Scientist: How does a nanobody grip a surface where greasy side chains lie among charged ones, without stranding polar groups away from water? Our target is phosphomannomutase from Acetobacteraceae.

The target sequence: MVEMKDVLRSQKKKEILLIGFDGLDEVGKRLAAAFEGKKQEPRHTFITLDLMWRTLTPRRQELLQVMSGRKPMSIRGLSKLIGRDVKATHGDVQVLLAAGLLEKIGDKVVFPYDGFHVDYELKAVA

The starting nanobody, numbered sequentially along its chain: EVQVVESGGGLVQPGGSLRLSCAASGFGDTFSLAYIGWYRQAPGNQHERVAIIGPDGSTFYPDSVKGRFTISRDNAKNTGYLQMNSLKSEDTAVYYCATGILSRHPPWLPYWGQGTQVTVSS

In silico complex, binder last:
Amino acid sequence: MVEMKDVLRSQKKKEILLIGFDGLDEVGKRLAAAFEGKKQEPRHTFITLDLMWRTLTPRRQELLQVMSGRKPMSIRGLSKLIGRDVKATHGDVQVLLAAGLLEKIGDKVVFPYDGFHVDYELKAVA
Amino acid sequence: EVQVVESGGGLVQPGGSLRLSCAASGFGDTFSLAYIGWYRQAPGNQHERVAIIGPDGSTFYPDSVKGRFTISRDNAKNTGYLQMNSLKSEDTAVYYCATGILSRHPPWLPYWGQGTQVTVSS
């Protein structure tokens, strides 16, 4: 049986997840804007740059790229698709699930976006 | 379905204290990934952010409440709290709790309750 999430995935517009880090003030502005009824672009915000880098390793970014635009898949299927060890793939999937970048659908995982854009700015310190 | 209920408001004298609660249901085990924010609105004003706590426990307060208000969370109970001390008449407002996981697909909107009234009056 096709789950409602799978139906919505197949019918939605292509979406790019915006990934970065911002302070809680900026997160609060987005929450307030949503309270006012403003539609927000999909975004994942890390609290710190360090947390972002420890989560979004090059290997995990490649994994997200491969999963982009695809239907939910098992960890073993993903391991075969990317040609990587199942145990290592499982570890990467668990980190991405814990960060909220992947979603679980039954025994499968999905990145419900058509790609992602990483953007942040580091300004000079005083 | 995710629902948010604020409670703990009331009438209090200046200098007094109140503790607000933000009970969330429907998150399951993903509440720990959510941001929790407290906002307030007095008649004729826009919403003012008064406290935010991130999934990692980091907090933000504007200068108007810093040192007087403390936000906290209990992920086991899917609940956020706002401890308000040294209350002033200008703290009188309806207080709203907002919570959500901003990267979730769909909906990517935060969840809000109906608010709880806080009145600081002598």
């Amino acid at each position: 049986m096709v789950e409602m999430k799978d139906v919505l995935r197949s019918q939605k517009k292509k979406e790019i997840l915006l990934i970065g880090f911002d302070g809680l003030d900026e997160v609060g502005k987005r929450l307030a804007a949503a309270f006012e009824g403003k539609k927000q672009e999909p975004r994942h915000t890390f609290i710190t740059l360090d947390l972002m880098w420890r989560t979004l390793t090059p290997r995990r970014q490649e994994l997200l790229q491969v999963m982009s635009g695809r239907k939910p898949m098992s960890i073993r299927g993903l391991s075969k698709l990317i040609g990587r060890d199942v145990k290592a793939t499982h570890g990467d999937v668990q980190v991405l699930l814990a960060a909220g970048l992947l979603e679980k659908i039954g025994d499968k995982v999905v990145f419900p976006y058509d790609g992602f854009h990483v953007d942040y700015e580091l300004k000079a310190v005083a | 379905e995710v629902q948010v209920v604020e409670s703990g408001g009331g009438l209090v004298q200046p200098g007094g204290s109140l503790r607000l609660s933000c009970a969330a249901s429907g998150f399951g085990d993903t509440f720990s990934l959510a941001y929790i924010g407290w906002y307030r609105q007095a008649p004729g004003n826009q919403h003012e952010r008064v406290a935010i706590i991130g999934p990692d426990g980091s907090t933000f307060y504007p200068d108007s409440v810093k040192g007087r208000f403390t936000i906290s969370r209990d992920n086991a109970k899917n609940t956020g709290y706002l401890q308000m001390n040294s209350l002033k008449s200008e703290d009188t407002a309806v207080y709203y709790c907002a919570t959500g996981i901003l990267s979730r697909h769909p909906p990517w909107l935060p969840y809000w309750g109906q608010g709880t009234q806080v009145t600081v009056s002598s």

Colleague: Every structure and binding outcome here is a prediction, with no measurement behind it. Each variant is compared with the parent sequence, the best design so far. Initially, that has no reliable bound pose, so its residues have no assignable contacts.

Scientist: What consequence does G54→Y, in the binder's CDR2 loop, have for binding?

Colleague: Predicted binding becomes weaker. A bulky ring may suit this position less than flexible glycine, but no dependable pose shows why.

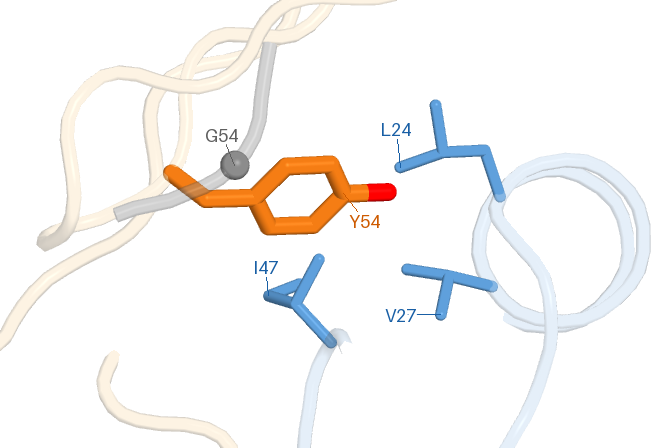
G54→Y with target L24, V27 and I47; old side chains are gray, new ones orange and target residues blue. These views use one predicted model apiece and draw its polar contacts as dashes; the description keeps to bonds found in a majority of the models.

Scientist: Does R104→F, in CDR3, leave the target bound more firmly?

Colleague: No, about as firmly, by prediction. Trading a positive charge for an aromatic ring leaves the pose unresolved.

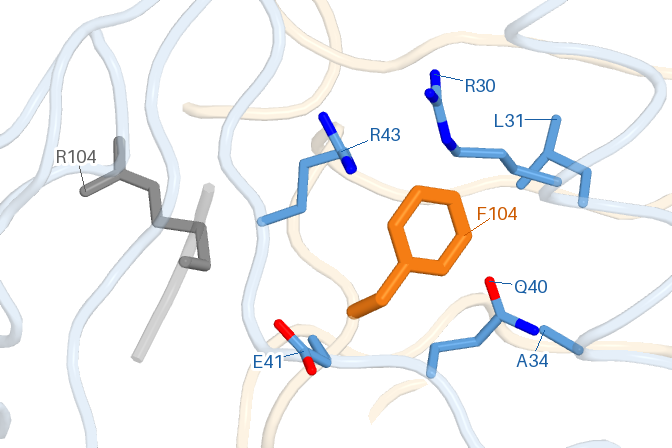
R104→F with target R30, L31, A34 and R43.

Scientist: Does L102→P/R104→H, also in CDR3, do anything at all?

Colleague: Not really, it's modelled as neutral. Proline restricts the backbone and histidine is mostly uncharged, but no clear pose emerges.

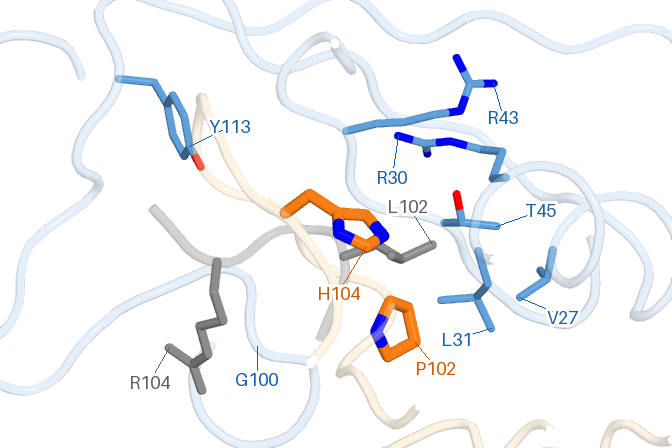
L102→P/R104→H with target R30, R43, T45 and Y113.

Scientist: I'm tempted to drop S103→I, in the same loop. Would I miss a better binder?

Colleague: No, it's expected to bind about the same. With a branched hydrocarbon replacing serine, the placement stays uncertain.

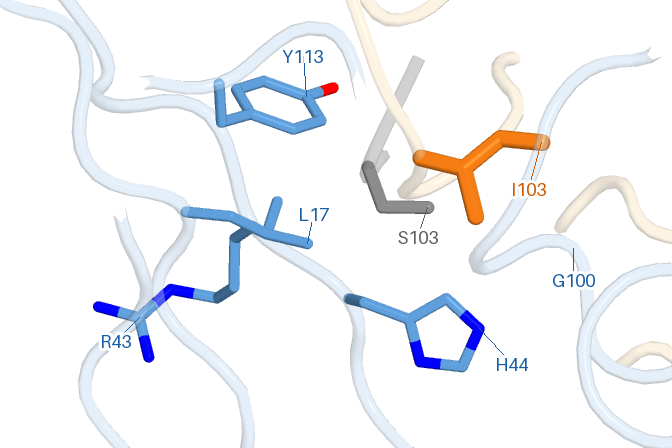
S103→I with target L17, R43, H44 and Y113.

Scientist: Does G54→Y/F60→R/S103→Y/H105→K, spanning CDR2 and CDR3, bind more tightly or more loosely?

Colleague: More loosely, by prediction, again without a trustworthy pose. G54→Y may contribute, since it is unfavorable alone. The parent sequence remains the starting one.

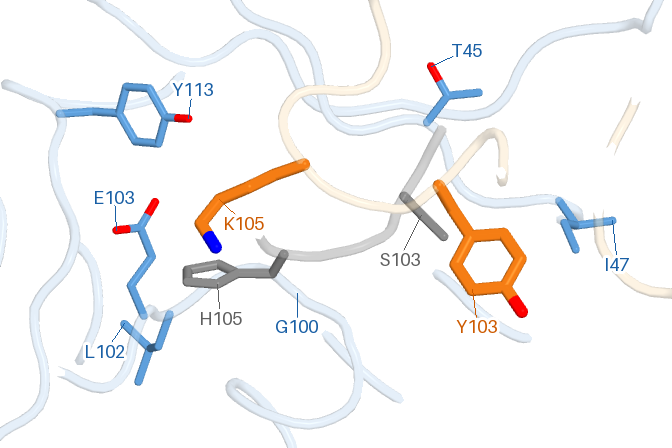
S103→Y and H105→K with target T45, I47, E103 and Y113.

Scientist: What does G100→D, in CDR3, do to binding?

Colleague: Predicted binding becomes stronger, and the change is carried forward. A pose now emerges, with D100 grazing target L31. So light a contact hardly explains the gain; replacing glycine may limit the loop's freedom.

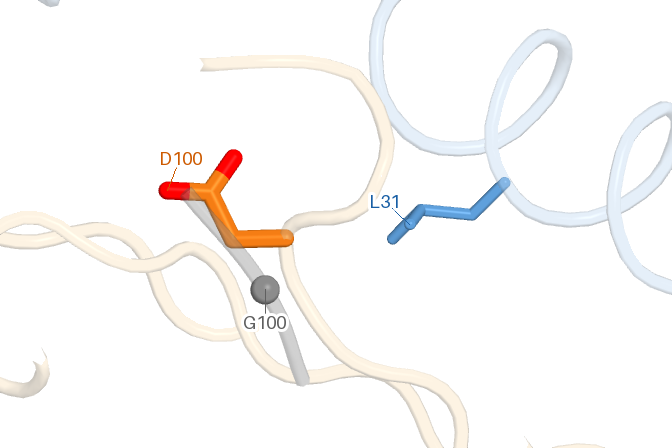
G100→D with target L31.

Scientist: CDR3's L109 has no lasting target contact. Does L109→E give a firmer hold?

Colleague: No, the computed hold is about the same. E109 rests against target Q40, a polar neighbor, but that may only repay the cost of shedding water. L109 stays.

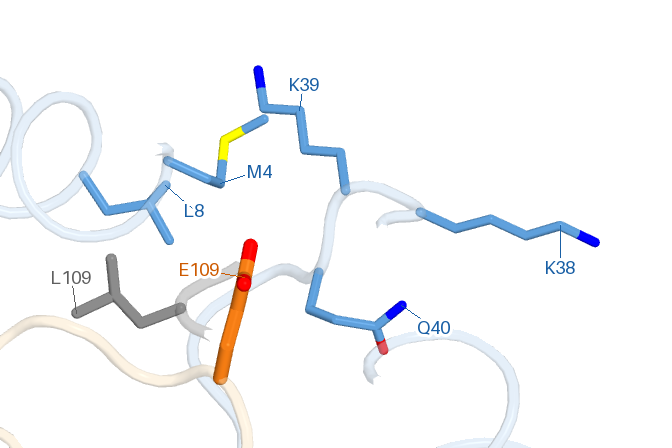
L109→E with target K38, K39 and Q40.

Scientist: In CDR2, P55 brushes target I47, and S58 brushes target L24 and I47. CDR3's P107 and Y111 lack steady partners. Does P55→E/S58→T/P107→L/Y111→F do anything?

Colleague: Yes, it greatly weakens predicted binding, and the pose becomes unreliable. Removing prolines could loosen both loops, and glutamate may suit the greasy I47 poorly, but no change is isolated.

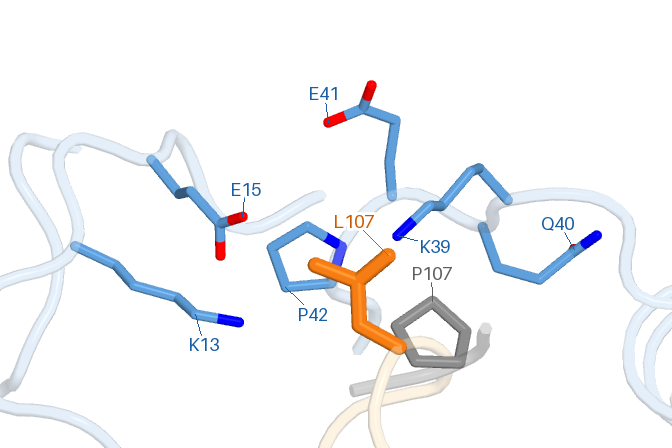
P107→L with target K13, E15, Q40 and P42.

Scientist: CDR2's D56 lies against target I47. Would dropping D56→S mean missing a better binder?

Colleague: No, drop it; predicted binding declines sharply, leaving no clear pose. Serine is smaller and uncharged, so it may lose both packing and some support for the loop's shape.

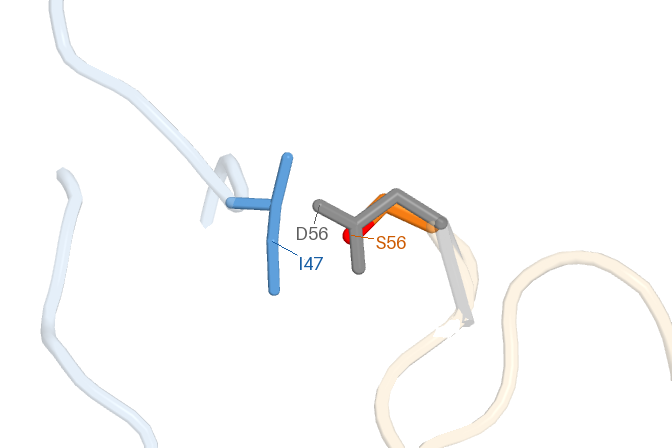
D56→S with target I47.

Scientist: CDR3's L102 and S103 both skim target R43 and H44. Is L102→R/S103→T tighter or looser?

Colleague: Neither; it's predicted to bind about as well, and isn't retained. R102 lies against target L17, R43 and H44 and hydrogen-bonds to R43's backbone, while T103 grazes target Y113. Partly burying a charge may cost what those contacts earn.

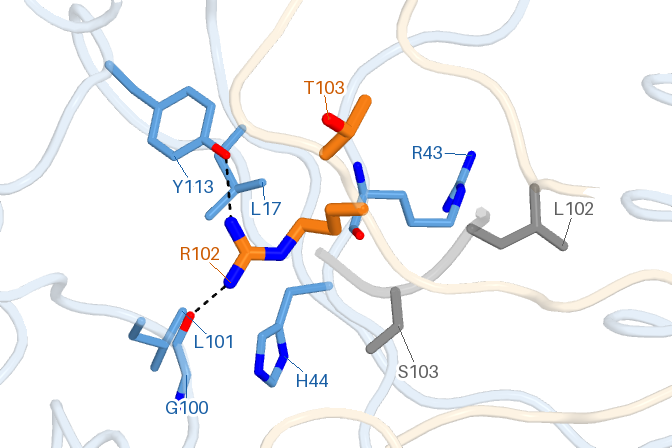
L102→R/S103→T with target L17, R43, H44 and Y113.

Scientist: Back to binder S58, lightly touching target L24 and I47. What follows from S58→Y?

Colleague: Computed binding becomes far weaker, with no dependable pose. Hydrophobic neighbors might seem to welcome a ring, but there is probably too little room.

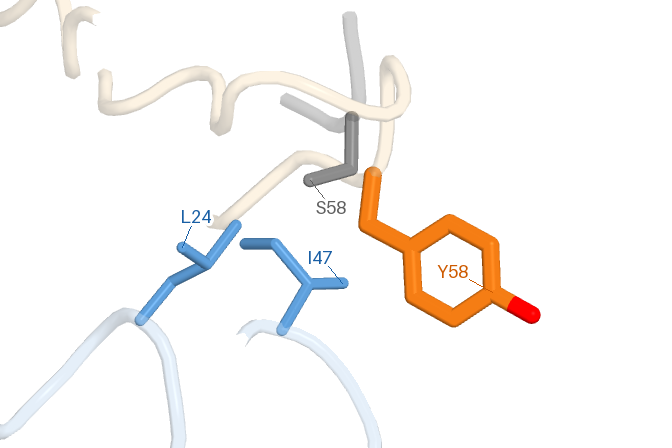
S58→Y with target L24 and I47.

Scientist: Neither CDR1's S32 nor CDR3's P107 consistently meets the target. Does S32→R/P107→I hold it more firmly?

Colleague: Yes, more firmly in the prediction, and both join D100 in the parent sequence. R32 hydrogen-bonds to the backbone of target A98, while I107 has no steady partner. The pose shifts, bringing binder L33 against target A99 and giving binder Y35 a hydrogen bond to target I47's backbone. Arginine's reach plausibly helps, though either change could drive the shift.

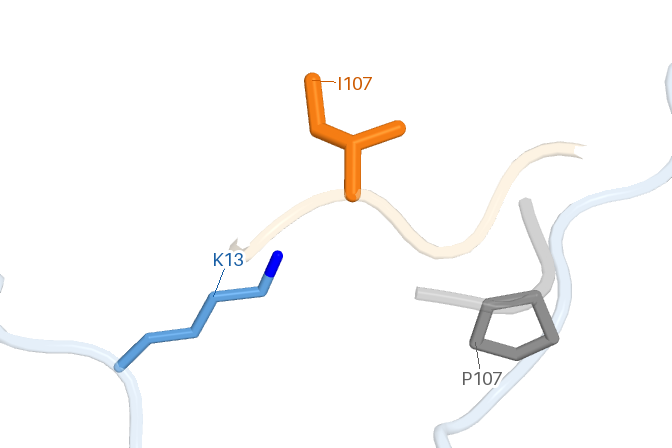
P107→I with target K13.

Scientist: Binder D56 now rests on target I47, D100 on target L31, and L102 on target R43 and H44, while R104 forms a salt bridge with target E103. Does D56→F/D100→L/L102→Y/R104→S affect binding?

Colleague: Yes, it severely weakens modelled binding, and no reliable pose remains. Serine cannot keep the salt bridge, and both aspartates favored in earlier comparisons are gone. The blame can't be apportioned.

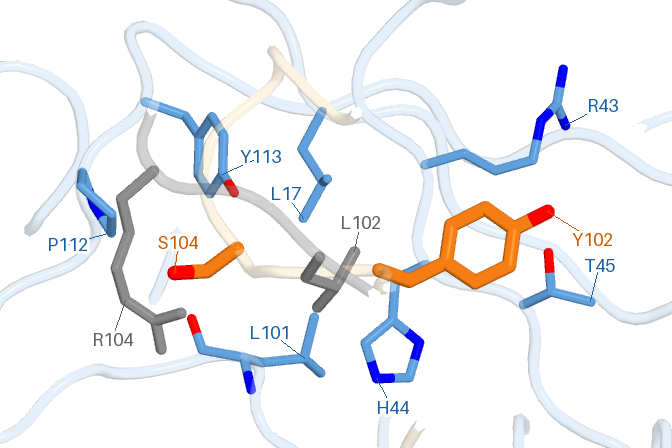
L102→Y and R104→S with target L17, R43, H44 and Y113.

Scientist: CDR2's F60 sits against target L24. In CDR3, H105 has no stable partner, P106 grazes target K13 and E15, and W108 grazes target Q40. Would I miss anything by dropping F60→D/H105→R/P106→G/W108→F?

Colleague: Yes, keep it; it's predicted to bind better and becomes the parent sequence. R105 forms a salt bridge with target E15, hydrogen-bonds to target P112's backbone, and meets target Y113 through packing and a hydrogen bond from its own backbone. F108 bonds backbone to backbone with target R43 and lies against target H44 and T45. G106 skims target L17, R43, H44 and G100, while D60 only brushes target L24.

The pose shifts again. Binder I52 gains target V27, and binder I107 gains target P42 and R43. Binder L33 leaves target A99, and binder Y35 and R49 lose hydrogen bonds to the backbones of target T45 and D25, respectively. Glycine may let CDR3 settle along the target's strand, but these changes arrive together.

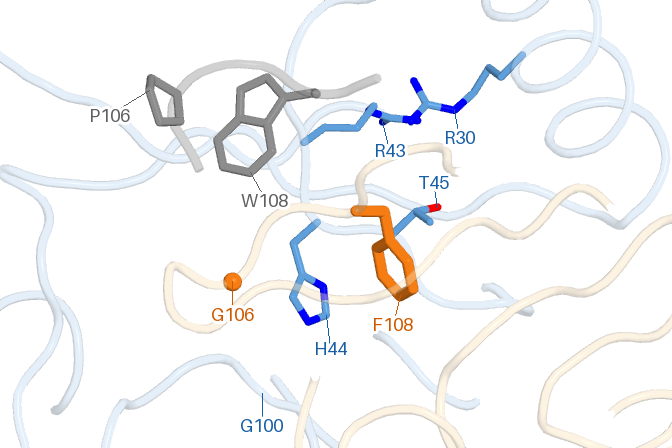
W108→F and P106→G with target R43, H44, T45 and G100.

Scientist: With binder R105 engaging target E15, P112 and Y113, does R105→G bind more tightly or more loosely?

Colleague: Far more loosely, by prediction, so R105 stays. Glycine keeps only the backbone hydrogen bond to target Y113. This isolates the side chain, suggesting that its charge, hydrogen bonding and packing together matter greatly.

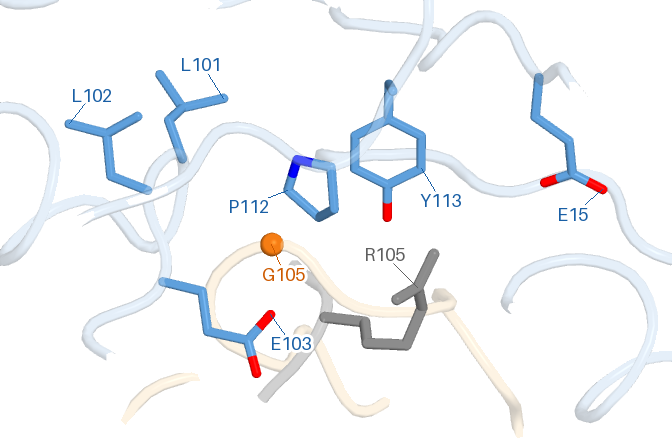
R105→G with target E15, P112 and Y113.

Scientist: Which design comes out best overall?

Colleague: The one carrying S32→R/F60→D/G100→D/H105→R/P106→G/P107→I/W108→F. It is predicted to bind far better than the start, with a confidently modelled interface.

Its sequence: EVQVVESGGGLVQPGGSLRLSCAASGFGDTFRLAYIGWYRQAPGNQHERVAIIGPDGSTDYPDSVKGRFTISRDNAKNTGYLQMNSLKSEDTAVYYCATDILSRRGIFLPYWGQGTQVTVSS

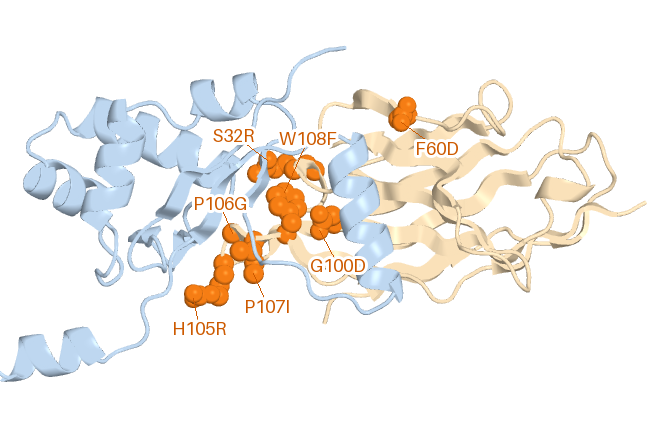
The whole final complex, target pale blue and binder pale orange, with side chains that differ from the start as orange spheres.

Scientist: So what does this target want from a binder?

Colleague: The predictions favor hydrophobic packing supported by matched charges. Binder Y35 and I52 cover target L24 and V27, while framework Y39, H47, Y96 and W112 cover the helical patch at target L31 and F35. Binder R49, D100, R104 and R105 pair with target D25, R30, E103 and E15, respectively. Binder R32 reaches the target's backbone, and the nonpolar I107 and F108 lie along target P42 through T45.

Single changes give the clearest support to arginine at binder position 105 and aspartate at 100 and 56, the latter resting with P55 against target I47. The predictions favor keeping those residues, avoiding tyrosine's bulk at 54 and 58, and resisting wholesale replacement of charged interface residues. Extra contacts alone, as at 102 and 109, need not improve predicted binding.